# A minibinder against a VOC family protein

A methionine on a loop of the target, a VOC family protein from Alphaproteobacteria, meets side chains from two helices of a 68-residue minibinder. The structures and binding outcomes described here are predictions, with no experimental measurements behind them.

Target sequence: MIVPNLAVADLPRAVAFWCDVLGFSVQFVVGPDATMQDGPEGGVFASLEKGGQQIMLQTAESLGAELPEAVAGSAPRGTLYLRGWDPDPVLGRLPAEHLVKPPFRQWYGMREAYIRDPDGHILCLGVADGPAPE

Starting binder: SREMERKQEAAYQRFVAGMKAEAAKLGKKPHELTKAEQKAIHNKLLENFSNKRVRFFLAKQLLEVINQ

The predicted pose of the binder on its target:
Amino acid sequence: MIVPNLAVADLPRAVAFWCDVLGFSVQFVVGPDATMQDGPEGGVFASLEKGGQQIMLQTAESLGAELPEAVAGSAPRGTLYLRGWDPDPVLGRLPAEHLVKPPFRQWYGMREAYIRDPDGHILCLGVADGPAPE
Amino acid sequence: SREMERKQEAAYQRFVAGMKAEAAKLGKKPHELTKAEQKAIHNKLLENFSNKRVRFFLAKQLLEVINQ
């Protein structure tokens, strides 16, 4: 199993996006001493879940104290492909500045859109759109 | 380091055993705990670990621990 741990500048803001826009649920949040707390305010790490899929969010300050290389440099590189995520409902909730590439049909039979979260992570939202190529 | 890896593995095994023991006091397996019970037990067990890196390591493993 692979679980992304994404660096974020502001935990409450990141949690709100992943929950309200992408439909994840908070499993737990911990504060600076790794104790669980209610809600994301003052938190440094959150575990989120949707449909058996887990993602972790950690403040850049907390992660950098543990592993400076993980938060060194510029914007995040790479994408996360969220398979089974219909772009249309998400775009209905997405602020316009978060849209990177509007919906299109990919040669392998997926309808895709690219968005960015508040911390610059690029996500591909993809669902099947007709027959797959042979 | 190798020493940190050994500490993290030992902490993991102690945390797993502790989680199972606390859940059993409630007549439950760890995956049957409510969110409130998970929080209370996690924070109680964490009192046995003072190293901040170990504490964060355990938090990151929590879902695996619960589903054992």

That methionine is target Met36, in the loop running from Pro32 to Asp38. Binder helix 2 lies along this loop, while helix 3 reaches from it to the strands bearing target Phe28, Phe45 and Gln54. Each design mutates the template, meaning the best binder so far, and is compared with it.

## The loop and the neighbouring strands

If Leu46Val with Lys60Ala is tested, it should come out far behind the template. In helix 2, Leu46 rests against target Ala34 and Thr35. In helix 3, Lys60 lies across target Phe45 and Met56 and hydrogen-bonds to Gln58. The mutant cannot be placed reliably on the target, and either shortened side chain could be responsible.

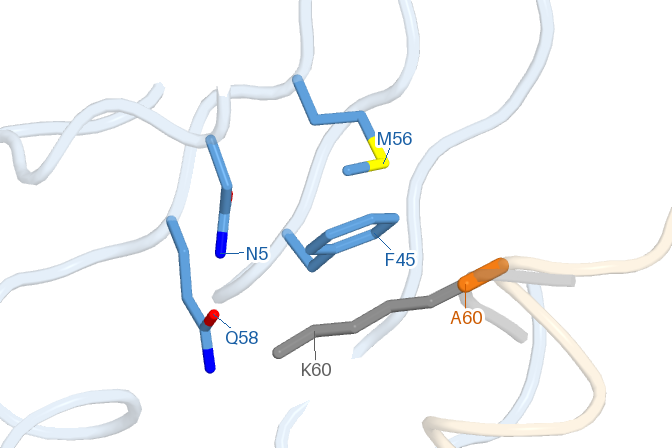
Lys60Ala near target Phe45, Met56 and Gln58, with the old side chain gray, the new one orange and target residues blue. These views use one predicted model apiece and draw its polar contacts as dashes; only those that persist from model to model count as bonds in the text.

The Asn43Leu and Leu46Gln substitutions are predicted to reduce affinity sharply. Asn43, in helix 2, touches target Thr35 and Met36 and hydrogen-bonds to the Met36 backbone. Leucine cannot make that bond, and glutamine puts a polar group into a hydrophobic contact. Both are plausible costs, though no dependable complex emerges to show them.

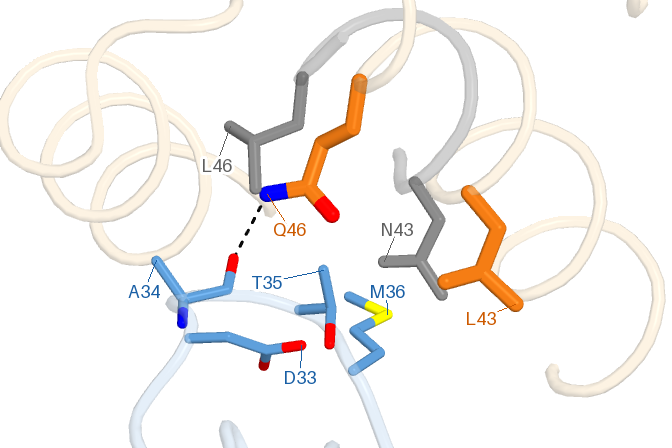
Asn43Leu and Leu46Gln beside target Ala34, Thr35 and Met36.

Predicted binding with Lys60Thr and Leu62Ile holds about level. Ile62, in helix 3, keeps the leucine's contacts with target Phe28 and Met36, while Thr60 makes no lasting contact. Binder Ala59 gains target Val30, and binder Leu63 loses target Gln54. The lysine's contacts seem dispensable in this pairing. The template stays unchanged.

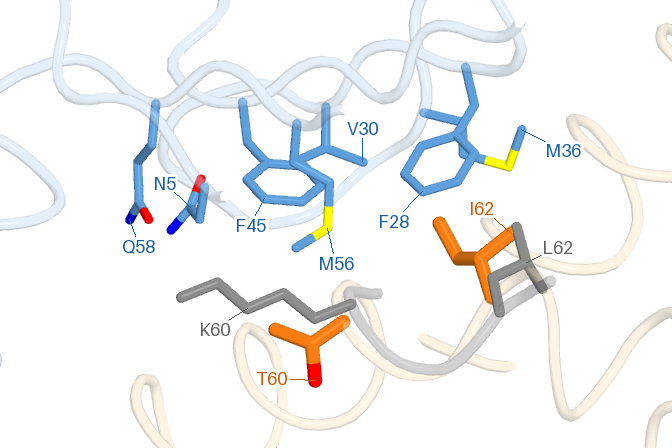
Lys60Thr and Leu62Ile with target Phe28, Met36, Phe45 and Gln58.

Status of Arg55Gln: predicted affinity greatly diminished versus the template. Arg55 reaches from helix 3 to hydrogen-bond with the backbone of target Asp33. Glutamine can also donate hydrogen bonds, but it is shorter and uncharged, which may explain why this design finds no convincing bound position.

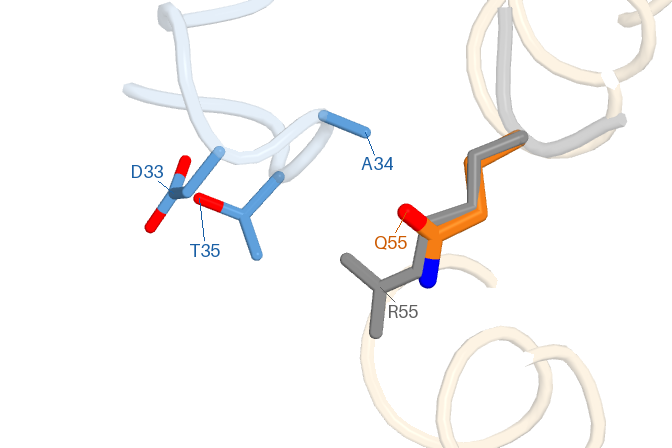
Arg55Gln beside target Asp33, Ala34 and Thr35.

If Arg55Asn and Ala59Tyr are tested together, they should trail the template by a wide margin. Ala59, in helix 3, only grazes target Phe28 and Val30. The mutant's placement is uncertain: tyrosine may crowd that space, asparagine may fall short of target Asp33, or both.

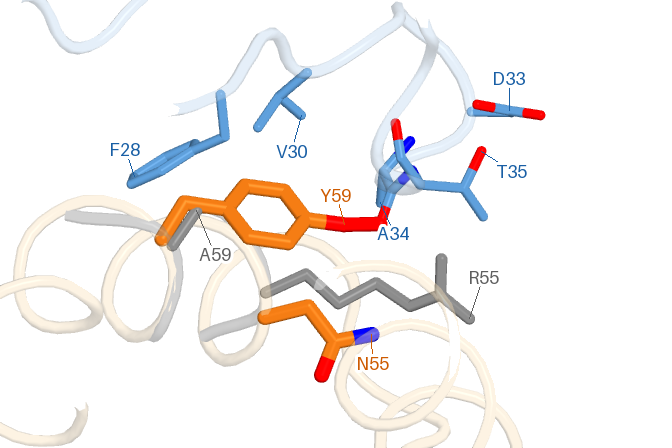
Arg55Asn and Ala59Tyr with target Phe28, Val30 and Asp33.

## Around target Ala34 and Met36

The His42Tyr substitution is predicted to enhance affinity greatly. In helix 2, histidine hydrogen-bonds to the backbone of target Ala34 and leans on Met36. Tyrosine keeps both interactions and adds target Thr35, so its larger ring probably covers the loop better. Binder Arg55 gains target Ala34, although binder Leu46 and Leu62 lose target Thr35 and Met36, respectively. Tyr42 enters the template.

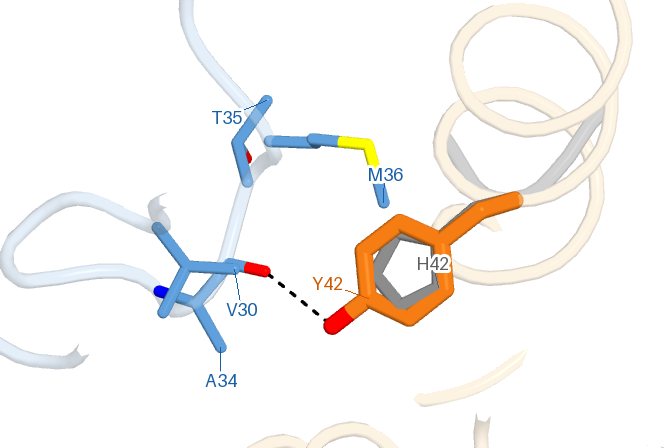
His42Tyr beside target Ala34, Thr35 and Met36.

Modelled binding with Asn43Tyr and Arg53Lys worsens severely. Arg53, in helix 3, only brushes target Glu66, whereas Asn43 bonds to the loop backbone. A bulky ring replacing that small amide is the likelier cause, but the mutations are not separated and the bound geometry is unresolved.

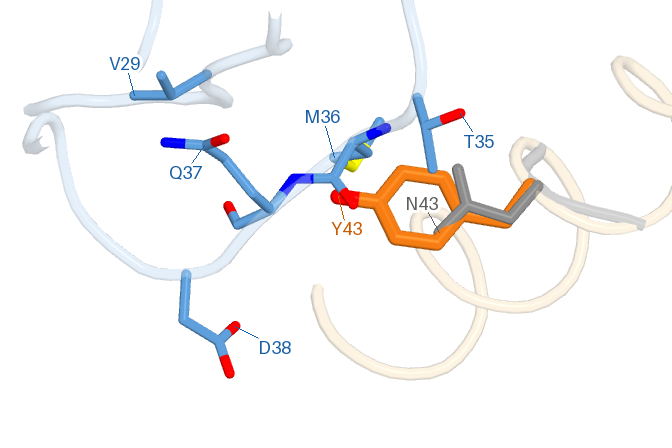
Asn43Tyr, laid onto the earlier design's pose, near target Thr35, Met36 and Gln37.

Status of Ala59Leu: computed affinity far below the template's. Alanine sits at the edge of contact with target Phe28, Val30 and Phe45, while leucine presses against Phe28, Val30 and Met36. Meanwhile binder Tyr42, Phe56 and Lys60 lose target Thr35, Pro32 and Met56, respectively. The extra bulk seems to gain local contact at the expense of the wider fit.

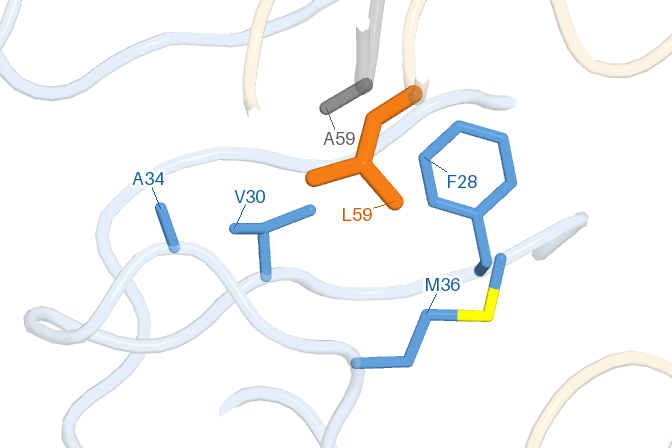
Ala59Leu among target Phe28, Val30, Ala34 and Met36.

If Tyr42Glu with Ala59Thr is tested, it should land far behind the template. No trustworthy complex is obtained. Glutamate replaces the ring covering target Thr35 and Met36 with a charge, and threonine adds a branch where room appears scarce, so either may hurt.

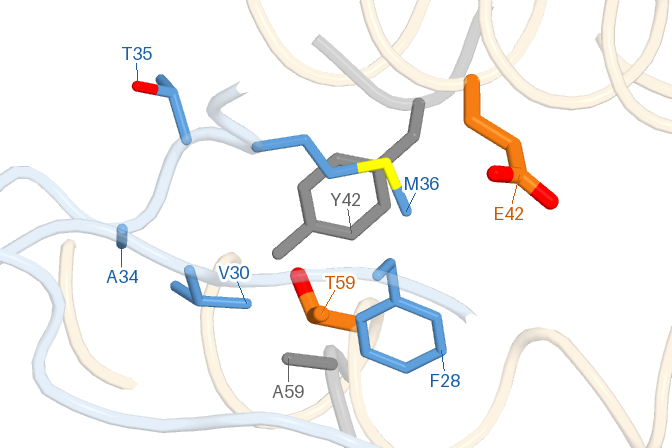
Tyr42Glu and Ala59Thr with target Phe28, Val30, Ala34 and Met36.

The Tyr42Lys and Leu63His substitutions are expected to reduce affinity steeply. Leu63, in helix 3, lies against target Gln27 and Gln54. Histidine changes the shape and polarity there, while flexible lysine probably substitutes poorly for a ring on the loop. The mutant's contacts are too uncertain to divide the blame.

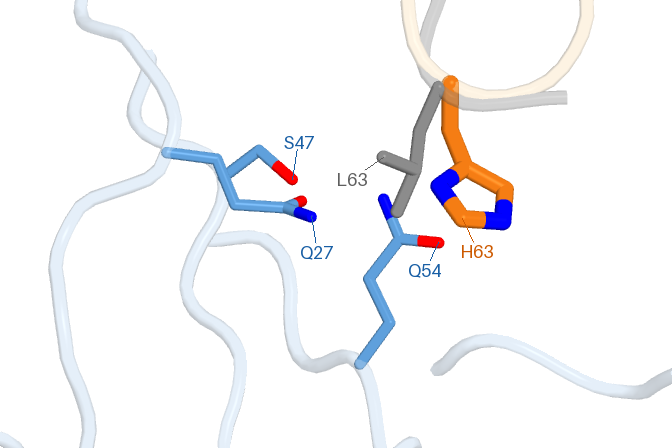
Leu63His near target Gln27, Ser47 and Gln54.

## Along the loop and toward target Glu66

Predicted binding with Lys52Leu and Phe56Met, both in helix 3, improves. Lys52 hardly reaches target Pro32, whereas Leu52 settles against Asp33. Phe56 contacts target Pro32, Ala34 and Val44, and methionine shifts to Val30, Ala34 and Phe45, perhaps because a flexible chain follows this nonpolar surface better. Target Thr35 trades binder Asn43 for Leu46. Both mutations join the template, and neither can take sole credit.

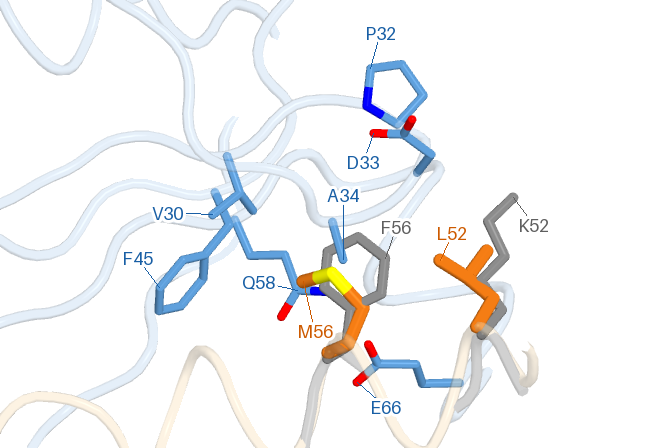
Lys52Leu and Phe56Met with target Val30, Pro32, Asp33, Ala34 and Phe45.

Status of Lys39Ser with Met56Arg: expected affinity much diminished. Lys39, in helix 2, touches target Met36 and Gln37 and forms a salt bridge with Asp38, but serine keeps only Met36. Arg56 leaves the nonpolar patch for a salt bridge with target Glu66, and binder Leu62 regains target Met36. These gains apparently fail to repay the losses.

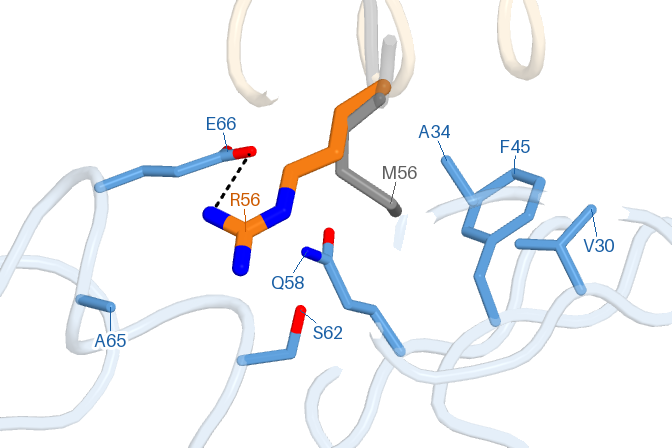
Binder Met56Arg near target Val30, Ala34, Phe45 and Glu66.

If Arg55Leu is tested, it should fall far short of the template. Leucine retains contact with target Ala34 but cannot hydrogen-bond to the Asp33 backbone, and binder Lys39 loses target Gln37. Taken with the glutamine result, this suggests that the position needs both reach and a hydrogen-bond donor, and possibly the charge.

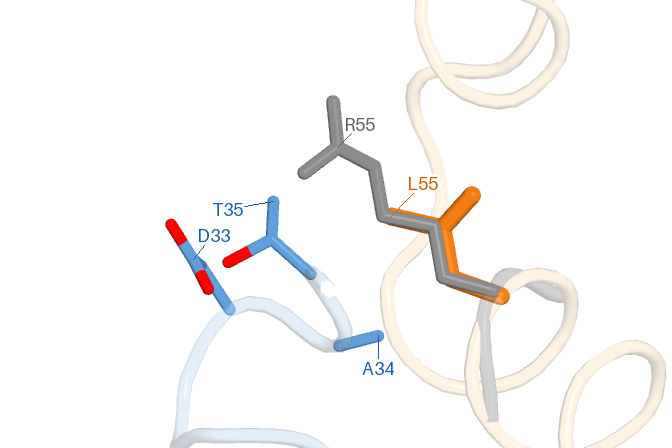
Arg55Leu beside target Asp33, Ala34 and Thr35.

The Tyr42Gln substitution greatly reduces predicted affinity. Glutamine still touches target Met36 but loses Thr35 and the backbone bond to Ala34. Binder Asn43 picks up target Thr35, while binder Lys39 and Leu46 lose target Gln37 and Ala34, respectively. A rigid ring, as in histidine or tyrosine, may be what holds the hydrogen-bonding group in place.

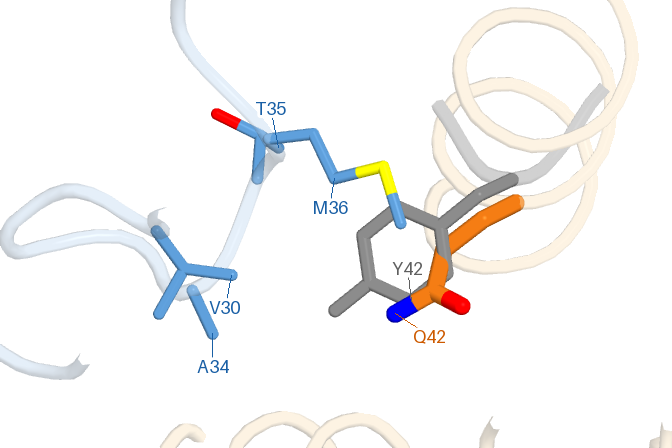
Tyr42Gln beside target Ala34, Thr35 and Met36.

## The strand surface and its borders

Computed binding with Ala59Glu worsens drastically. Alanine faces target Phe28, Val30 and Phe45, where a carboxylate would probably have to shed water with no charged partner nearby. The mutant has no well-defined bound arrangement, and the leucine result suggests that size may matter as well.

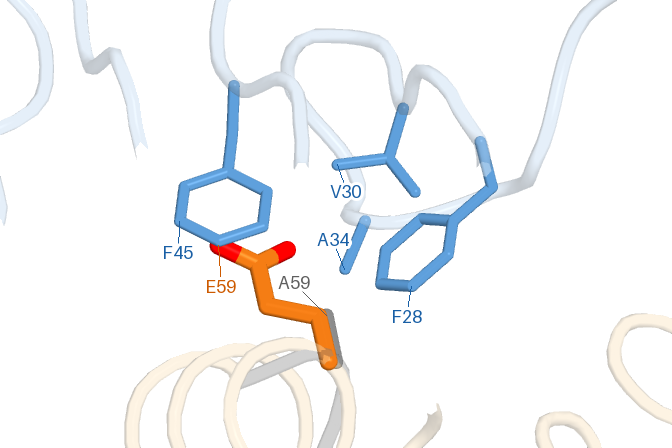
Ala59Glu among target Phe28, Val30, Ala34 and Phe45.

Status of Leu62Phe with Leu63Val: predicted affinity improved over the template. Phe62 keeps target Phe28 and adds Met36, both good partners for an aromatic ring. The smaller Val63 keeps target Gln54 but releases Gln27 and Phe28, and binder Asn43 regains target Thr35. The pair is carried forward, with the individual contributions unknown.

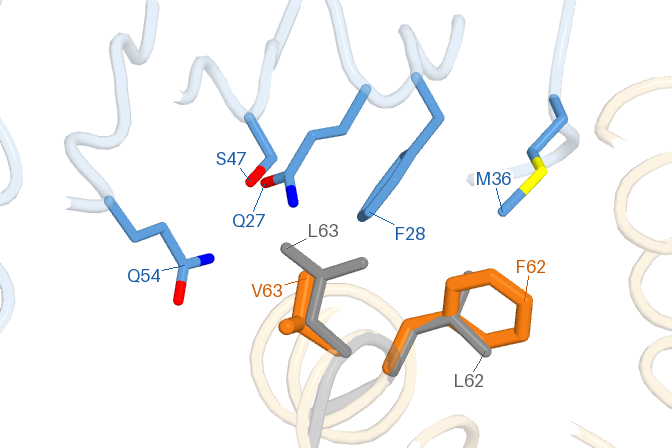
Leu62Phe and Leu63Val with target Gln27, Phe28, Met36 and Gln54.

If Arg53Lys with Met56Arg is tested, it should come out behind the template. Lys53 lacks steady contact where arginine skimmed target Glu66. Arg56 gives up target Val30, Ala34 and Phase45 to touch Glu66, this time without a salt bridge. Lost nonpolar contact is a plausible cause, though neither mutation is tried alone.

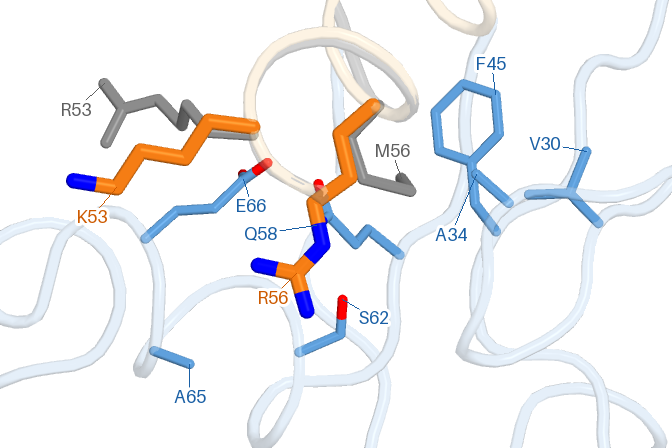
Binder Arg53Lys and Met56Arg near target Val30, Phe45 and Glu66.

The Tyr42Leu and Arg55Ser substitutions are predicted to cut affinity heavily. The original residues hydrogen-bond to the backbone of target Ala34 and Asp33, respectively. The new complex cannot be modelled with confidence, but leucine has no side-chain donor and serine is probably too short to reach.

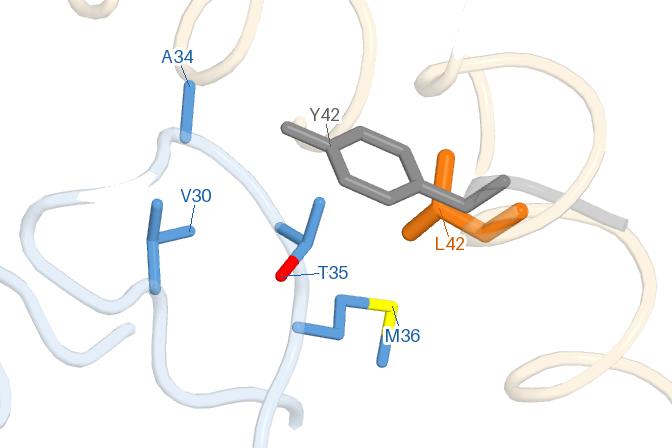
Tyr42Leu beside target Ala34, Thr35 and Met36.

## The whole interface

The best design carries His42Tyr, Lys52Leu, Phe56Met, Leu62Phe and Leu63Val, and is predicted to bind far better than the starting binder. Its confidently modelled interface also includes a hydrogen bond from binder Lys35 to the backbone of target Val26, and a salt bridge from binder Lys60 to target Glu66.

Final binder: SREMERKQEAAYQRFVAGMKAEAAKLGKKPHELTKAEQKAIYNKLLENFSNLRVRMFLAKQFVEVINQ

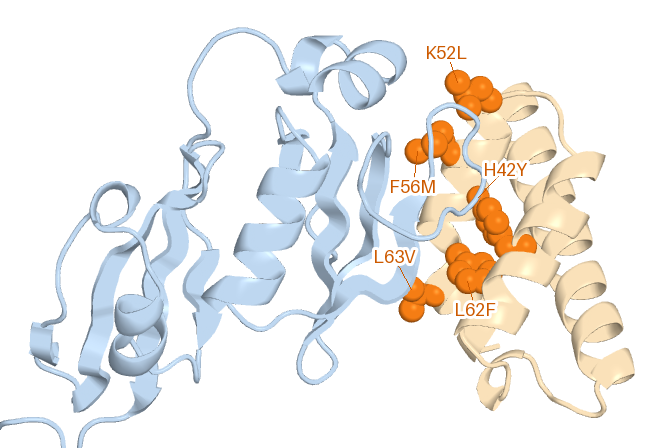
The final complex, with the target pale blue, the binder pale orange and side chains that differ from the start as orange spheres.

The predictions favor a binder that hydrogen-bonds to the target's loop backbone while surrounding its Met36. The clearest preferences are an aromatic donor at binder position 42, with tyrosine the best tried, a long arginine at 55 and a small alanine at 59.

Evidence from paired mutations is less direct. It favors keeping binder Lys39 near target Asp38, with the small amide of binder Asn43 and hydrophobic Leu46 along the loop. On helix 3, it favors the nonpolar pairs Leu52 with Met56 and Phe62 with Val63, while Lys60 appears replaceable in at least one setting.

The changes to avoid, by these predictions, are removing the bonds to the loop backbone, adding bulk or charge at binder position 59, and probably trading the nonpolar contacts of binder position 56 for an arginine that turns toward target Glu66.